Scientist: The target is an Asp23/Gls24 family envelope stress response protein from Microbispora.

Target sequence: MSLPAERGTTTISERALTKIVERVVGEEEHVTEPPHVSASLSGMVAAVRCDVTIRYPSPVPRVADEIRERVRRRVRELTGVAVENVDIEVVGLVPEQRSGDERRRRPV

Starting minibinder: PTAFERFRALVRRAIRENGPEADRYRMKFTDPDGQSVYVAMTAIMAFAGSDAGIRRVFEVLVLPDGIEWTATIERRQ

The predicted pose of the binder on its target:
């Protein structure tokens, strides 16, 4: 749970890695619900899959690229683990709220 | 055929052929550099009830900001 172990064998657990990725992805502005994350860890290399719900009409490919970059960077910073793959699957597109909220003419 | 017409045909065929098992499939969108994003087939089907819905998915995923993505269907796992 500290810096990558230069002495060898200490590794972060898959559960701890999953929670870190969940937080990082959940901080993304265009992600509207907590993500579902699974991780596979082998030594100091990981593969991650994130199921996300994205606010439409967000530029989905751009949002996905931003998530991948942030996950790779933050996981390396926090754990030393190299995330080799980040698979982003969009499991929902949530439309912008109906204009009914706008009839009140105030910011939300 | 236009890029939209190809996309629409792909979506309609996927729903016809894979709709009963939609939870087993996802659509893969790949940019020219090889980066991909996946969209659950069930999420696509939520929008695909009309040409207008399919058009919106196309505009967000296939031609975002003028960049053309390639769309394919694949089975999970």
């Amino acid at each position: 749970m500290s810096l990558p172990a230069e002495r060898g064998t200490t590794t972060i657990s898959e559960r701890a890695l999953t929670k870190i990725v969940e937080r990082v992805v959940g901080e993304e502005e265009h992600v509207t619900e907590p993500p579902h994350v699974s991780a596979s860890l082998s030594g100091m290399v990981a593969a991650v899959r994130c199921d996300v719900t994205i606010r439409y009409p967000s530029p989905v490919p751009r949002v996905a690229d931003e998530i991948r970059e942030r996950v790779r960077r933050r996981v390396r910073e926090l754990t030393g683990v190299a995330v080799e793959n980040v698979d982003i699957e969009v499991v929902g597109l949530v439309p912008e709220q109906r204009s009914g909220d706008e009839r009140r003419r105030r910011p939300v | 055929p236009t890029a939209f017409e190809r996309f629409r045909a792909l979506v309609r065929r996927a729903i016809r052929e894979n709709g009963p098992e939609a939870d087993r499939y996802r659509m893969k969108f790949t940019d020219p550099d090889g980066q991909s994003v996946y969209v659950a087939m069930t999420a696509i089907m939520a929008f695909a009830g009309s040409d207008a819905g399919i058009r919106r998915v196309f505009e967000v995923l296939v031609l975002p900001d003028g960049i053309e993505w390639t769309a394919t269907i694949e089975r999970r796992q």

All structures and binding effects here are computed estimates, untested by experiment.

The first step is V57I in the binder. True or false: it binds about as well as the starting design?

Colleague: False; it is predicted to bind better and becomes the incumbent. In helix 3, valine only grazes target Y56, whereas isoleucine rests against target L93. Binder V60 also gains a backbone hydrogen bond to target V60, so the extra carbon may help seat the helix.

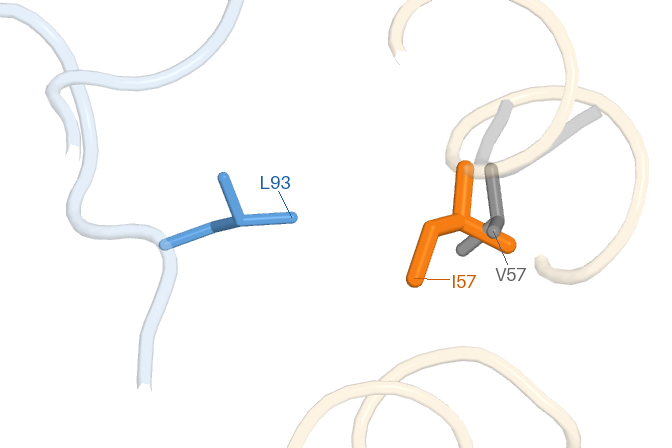
V57I beside target L93, with the old side chain gray, the new one orange and target residues blue. In every panel, a dashed line is a polar contact in that particular model; the discussion ignores those that don't recur across predictions.

Scientist: Does Q35V with L61F bind more tightly than the incumbent?

Colleague: No, predicted binding is weaker. Valine in strand 2 loses glutamine's hydrogen bond to target R68. Phenylalanine in helix 3 reaches target L93 as well as V60, but the backbone bond between the two V60 residues disappears. Either substitution could be responsible, and neither is kept.

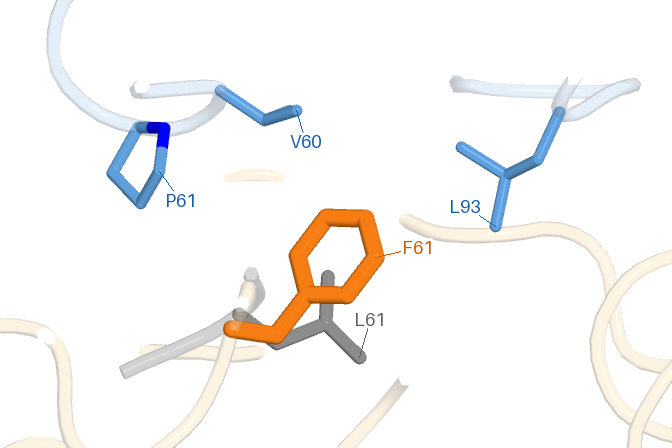
L61F with target V60, P61 and L93.

Scientist: Is Q35R with V60A expected to enhance or reduce affinity?

Colleague: It is expected to reduce it sharply. Arginine trades the hydrogen bond to target R68 for a salt bridge to target D65. Alanine still meets target Y56 but loses P57 and V60, including the backbone bond, which may loosen helix 3.

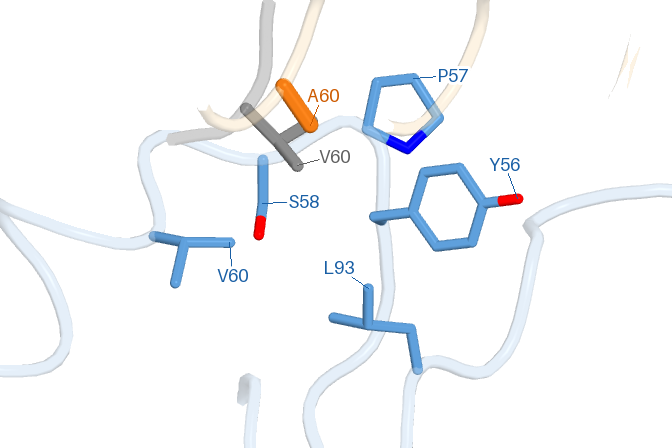
V60A with target Y56, P57, S58, V60 and L93.

Scientist: Does R26E with Q35M weaken the binder's hold?

Colleague: Yes, the modelled hold is much weaker. In strand 1, the charge reversal creates a salt bridge to target R49 but turns the one to target E89 into a like-charge encounter. Methionine touches target R68 without hydrogen bonding, and binder V37 and Y38 lose contact with target I88. The substitutions' effects cannot be separated.

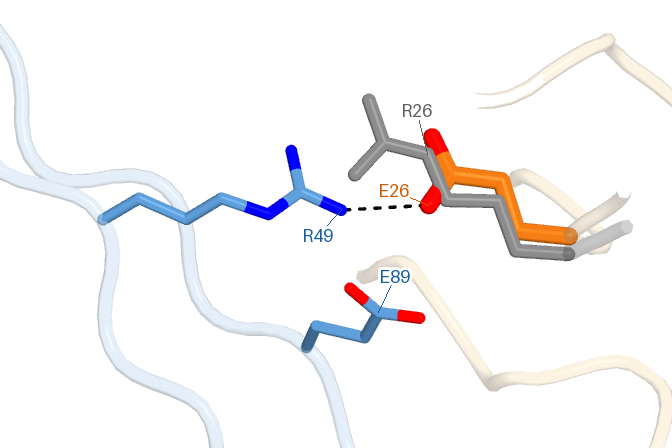
R26E with target R49 and E89.

Scientist: Would F29I with V60I bind better or worse than the incumbent?

Colleague: Better, by prediction, and both carry forward. Position 29, in strand 1, has no lasting target contact with either side chain. Binder I60 keeps the backbone bond and target Y56, exchanging packing against target P57 and V60 for L93. These contacts don't establish which substitution helps.

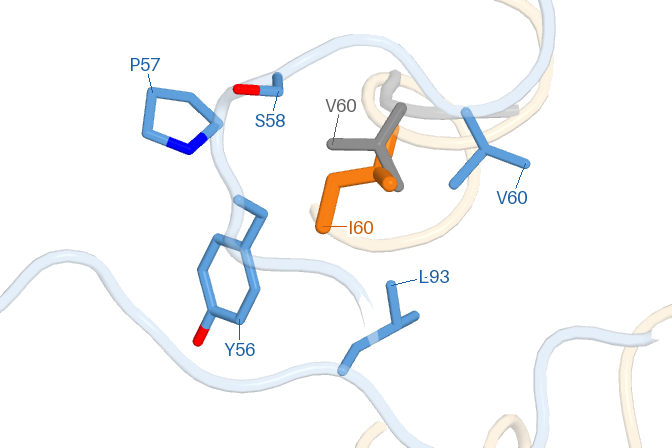
V60I with target Y56, P57, S58, V60 and L93.

Scientist: True or false: I57L with W69H binds about as well as the incumbent?

Colleague: False; predicted binding improves, making this the new incumbent. Leucine only brushes target Y56 and L93, while histidine, in a loop, lies against target P61 as tryptophan did. Elsewhere, binder V37, A43 and F47 gain contact with target P61, G92 and P95 respectively, though I60 loses target L93. The benefit may come from the interface settling differently.

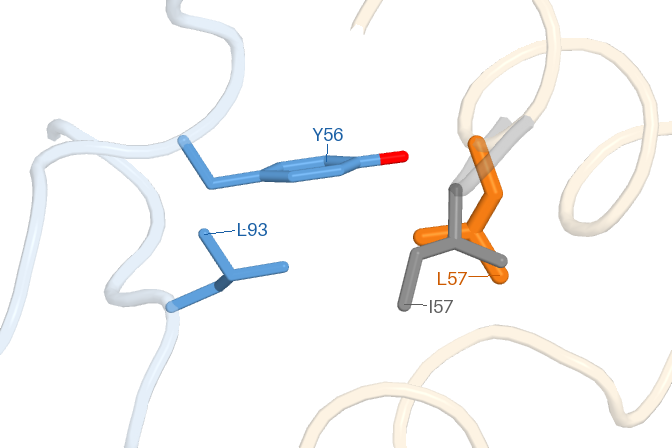
I57L with target Y56 and L93.

Scientist: Should A40W raise or lower affinity?

Colleague: Neither is expected, so alanine stays. Both residues, in strand 2, touch target V91 and bond to target V90 through the backbone. Tryptophan adds a hydrogen bond to target E89, but binder R76 loses its salt bridge there, perhaps cancelling the gain.

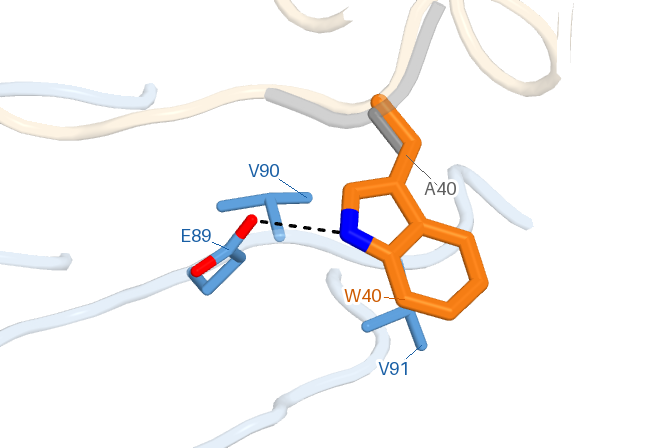
A40W with target E89, V90 and V91.

Scientist: Does L61F with D65W loosen the binder's grip?

Colleague: Yes, the predicted grip is far weaker. Phenylalanine spreads from target V60 to V90 and L93. Tryptophan, in a binder loop, rests on target P61 but gives up aspartate's salt bridge to target R62. Binder V37 also loses target V60 and P61. The lost charge pair, crowding or both could be responsible.

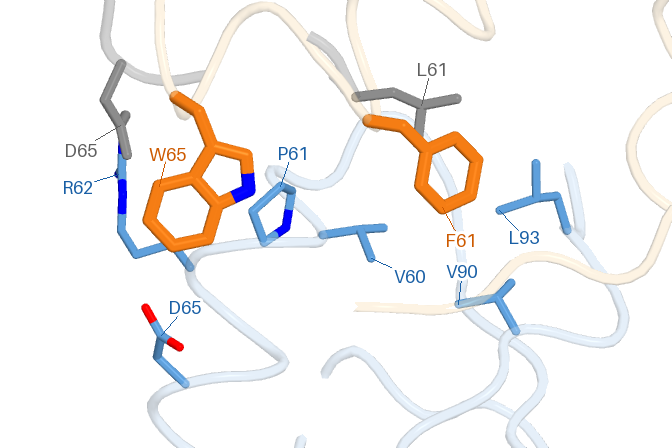
Binder L61F and D65W with target V60, P61, R62, D65, V90 and L93.

Scientist: Would F47M bind better or worse?

Colleague: About the same in the prediction, and phenylalanine stays. From helix 2, both side chains lie against target Y56, L93 and P95, suggesting that this patch does not need an aromatic partner.

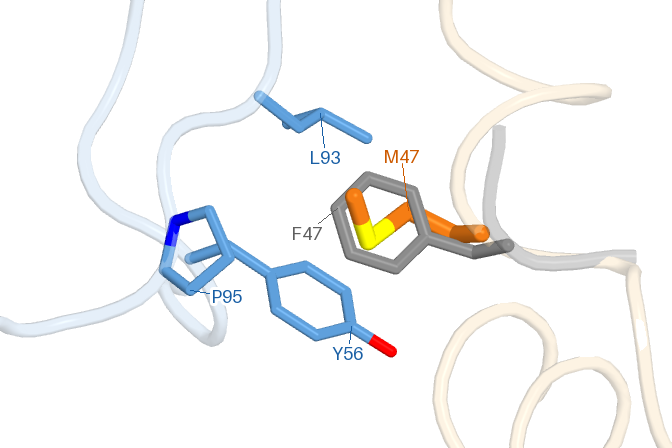
F47M with target Y56, L93 and P95.

Scientist: True or false: A40P with I60A matches the incumbent?

Colleague: False; it is predicted to bind far worse. Proline has no amide hydrogen to donate, and the backbone bond to target V90 disappears. Alanine keeps its backbone bond to target V60 but loses isoleucine's packing against target Y56, P57 and S58. Both losses plausibly matter.

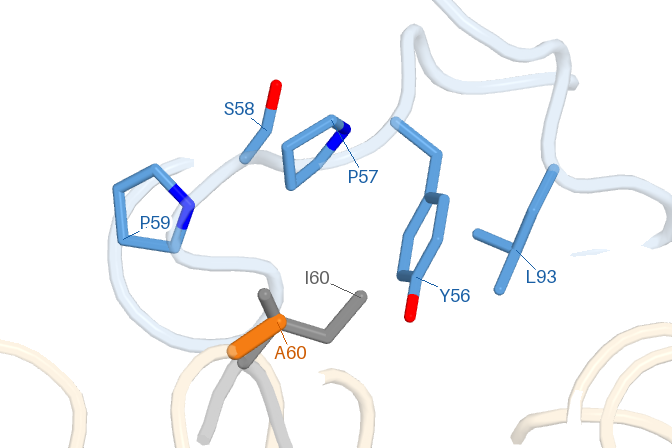
I60A with target Y56, P57, S58, P59 and L93.

Scientist: Does I60V alone bind more tightly?

Colleague: No, computed binding is essentially unchanged, and isoleucine stays. Valine preserves the backbone bond and the contacts with target Y56, P57 and S58. Isoleucine's extra carbon seems unnecessary in this setting, which cautions against crediting it for the earlier gain alongside F29I.

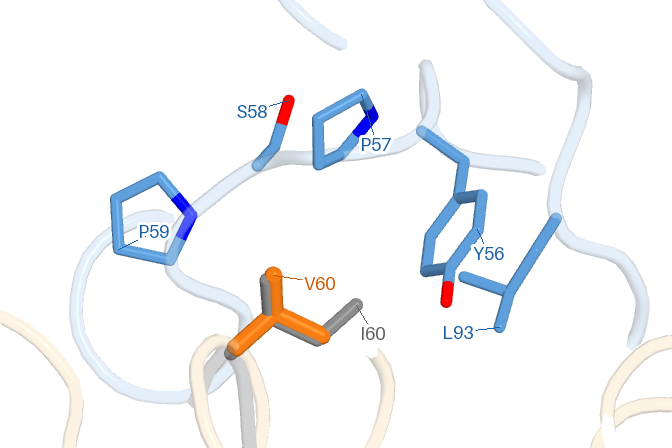
I60V with target Y56, P57, S58, P59 and L93.

Scientist: Is R56G expected to enhance or reduce affinity?

Colleague: Neither, so the incumbent stands. Arginine in helix 3 leans on target Y56 and P57, while glycine hardly reaches Y56. Binder I60 picks up packing against target V60 and L93, which may compensate.

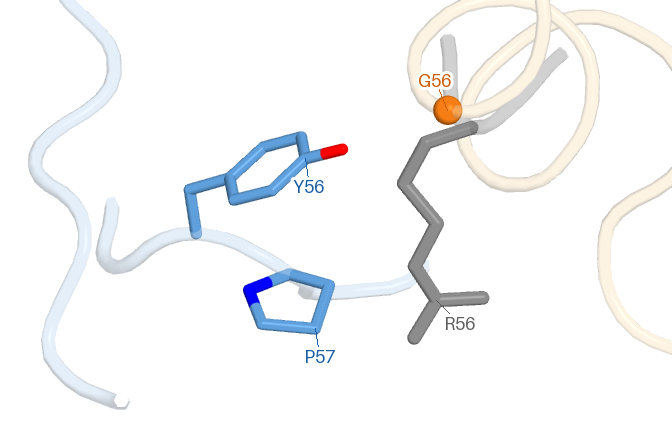
R56G with target Y56 and P57.

Scientist: Does R26N with A40F weaken the hold?

Colleague: No, the modelled hold is about the same, and neither is kept. Asparagine replaces the salt bridge to target E89 with a hydrogen bond. Phenylalanine retains the backbone bond to target V90 and contact with V91. Position 40 seems to accept bulk while that bond survives.

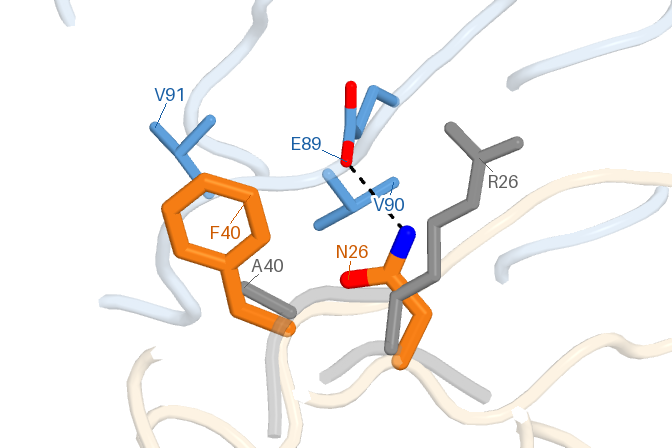
A40F and R26N with target E89, V90 and V91.

Scientist: Would A43S with R56K bind better or worse?

Colleague: Neither, by prediction, so the incumbent stays. In helix 2, alanine touches target G92; serine hydrogen bonds to the backbone of target V91 and G92 and meets L93. Lysine keeps arginine's contacts with target Y56 and P57. The new bonds may only repay the cost of taking polar groups out of water.

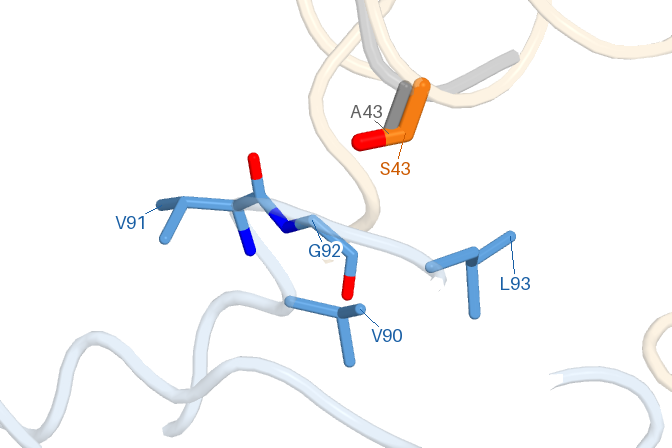
A43S with target V90, V91, G92 and L93.

Scientist: True or false: F47R with G53D binds about as well as the incumbent?

Colleague: True, as predicted, and neither carries forward. Arginine covers target Y56, L93 and P95 as phenylalanine does, probably using its hydrocarbon stem, and adds a hydrogen bond to the L93 backbone. Position 53, in helix 3, only skims target Y56 with either residue.

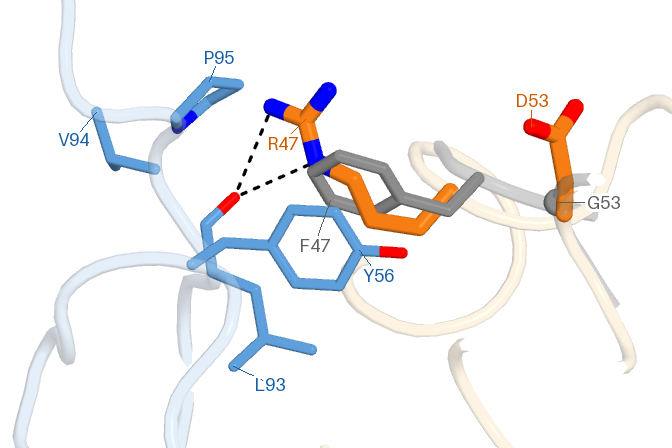
F47R and G53D with target Y56, L93, V94 and P95.

Scientist: Does M45A with I60V bind more tightly?

Colleague: No, predicted binding is essentially unchanged, and the incumbent remains. Neither residue at position 45, in helix 2, steadily touches the target. Valine again preserves isoleucine's backbone bond and its packing against target Y56, P57 and S58.

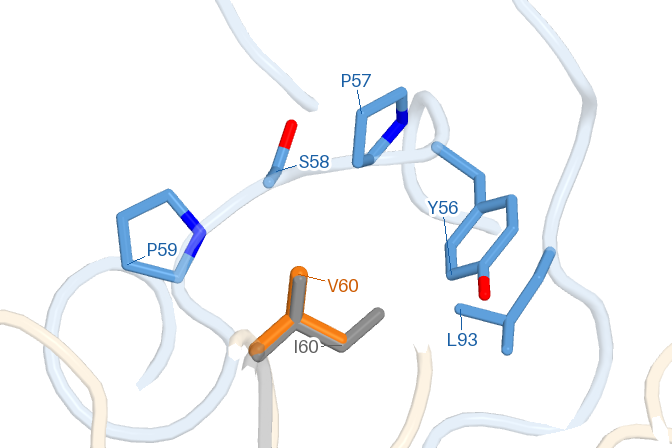
I60V with target Y56, P57, S58, P59 and L93.

Scientist: Should V37F with I60A raise or lower affinity?

Colleague: It is expected to lower it. In strand 2, phenylalanine keeps valine's contacts with target V60, P61, A64 and I88 and adds V90. Alanine loses target P57 and S58, while binder A43 and F47 lose target G92 and P95. Every variant with A60 fares worse, suggesting it is too small, although it never appears alone.

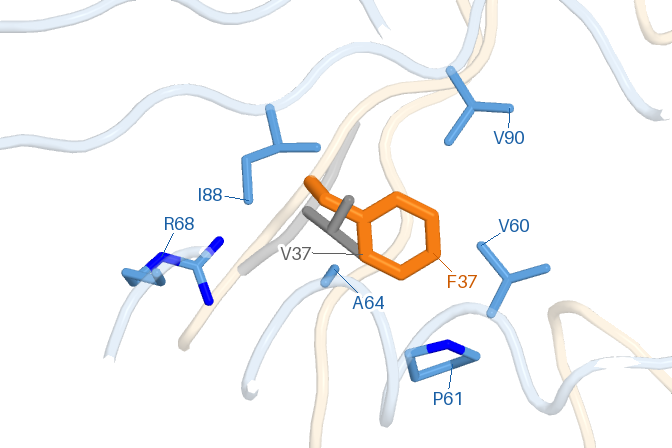
V37F with target V60, P61, A64, R68, I88 and V90.

Scientist: Does V37L reduce the hold?

Colleague: No, the predicted hold is about the same, and valine stays. Leucine loses target I88 but retains V60, P61 and A64, while binder I60 gains packing against target V60. This nonpolar patch apparently accommodates a slightly larger side chain.

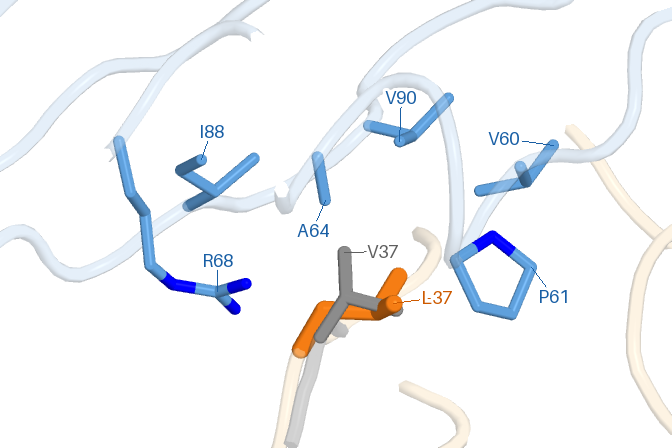
V37L with target V60, P61, A64, R68, I88 and V90.

Scientist: Which design ranks best overall?

Colleague: The one carrying F29I, V57L, V60I and W69H, with position 57 reached by way of isoleucine. It is predicted to bind far better than the start, and its interface is modelled with confidence.

Final sequence: PTAFERFRALVRRAIRENGPEADRYRMKITDPDGQSVYVAMTAIMAFAGSDAGIRRLFEILVLPDGIEHTATIERRQ

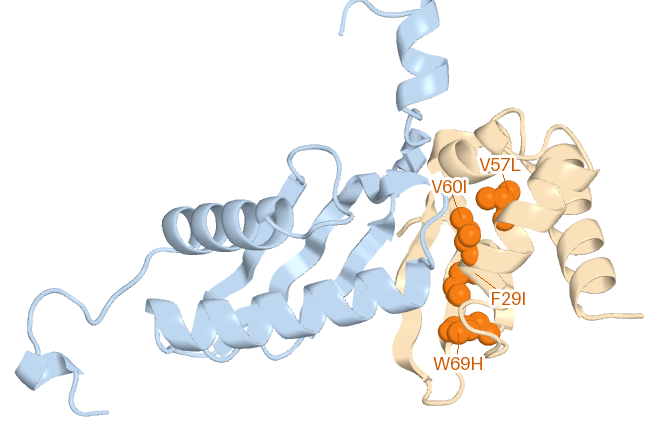
The final complex, with the target pale blue, the binder pale orange and side chains that differ from the start as orange spheres.

Scientist: What does this target want from a binder?

Colleague: The predictions favor strand pairing flanked by nonpolar packing. Binder Y38 and A40 bond to the backbone of target I88 and V90, and position 40 accepts alanine or an aromatic residue. Valine or leucine suits position 37, against the target helix. Position 60 favors valine or isoleucine beside target Y56, P57 and S58, with a backbone bond to target V60. At 57, isoleucine outranks valine, and leucine together with H69 ranks higher still.

Position 47 can cover target Y56, L93 and P95 with phenylalanine, methionine or arginine, and binder positions 43, 45, 53 and 56 tolerate the changes tried. Around the edges, the favored designs keep polar partners for the target's charges: arginine or asparagine at 26 for E89, Q35 for R68 and binder D65 for R62.

The predictions argue against proline at 40, alanine at 60, phenylalanine at 61, glutamate at 26, tryptophan at 65 and replacing Q35, although each warning rests on paired substitutions. They favor preserving the backbone bonds and the packing around them over simply adding bulk or hydrogen bonds.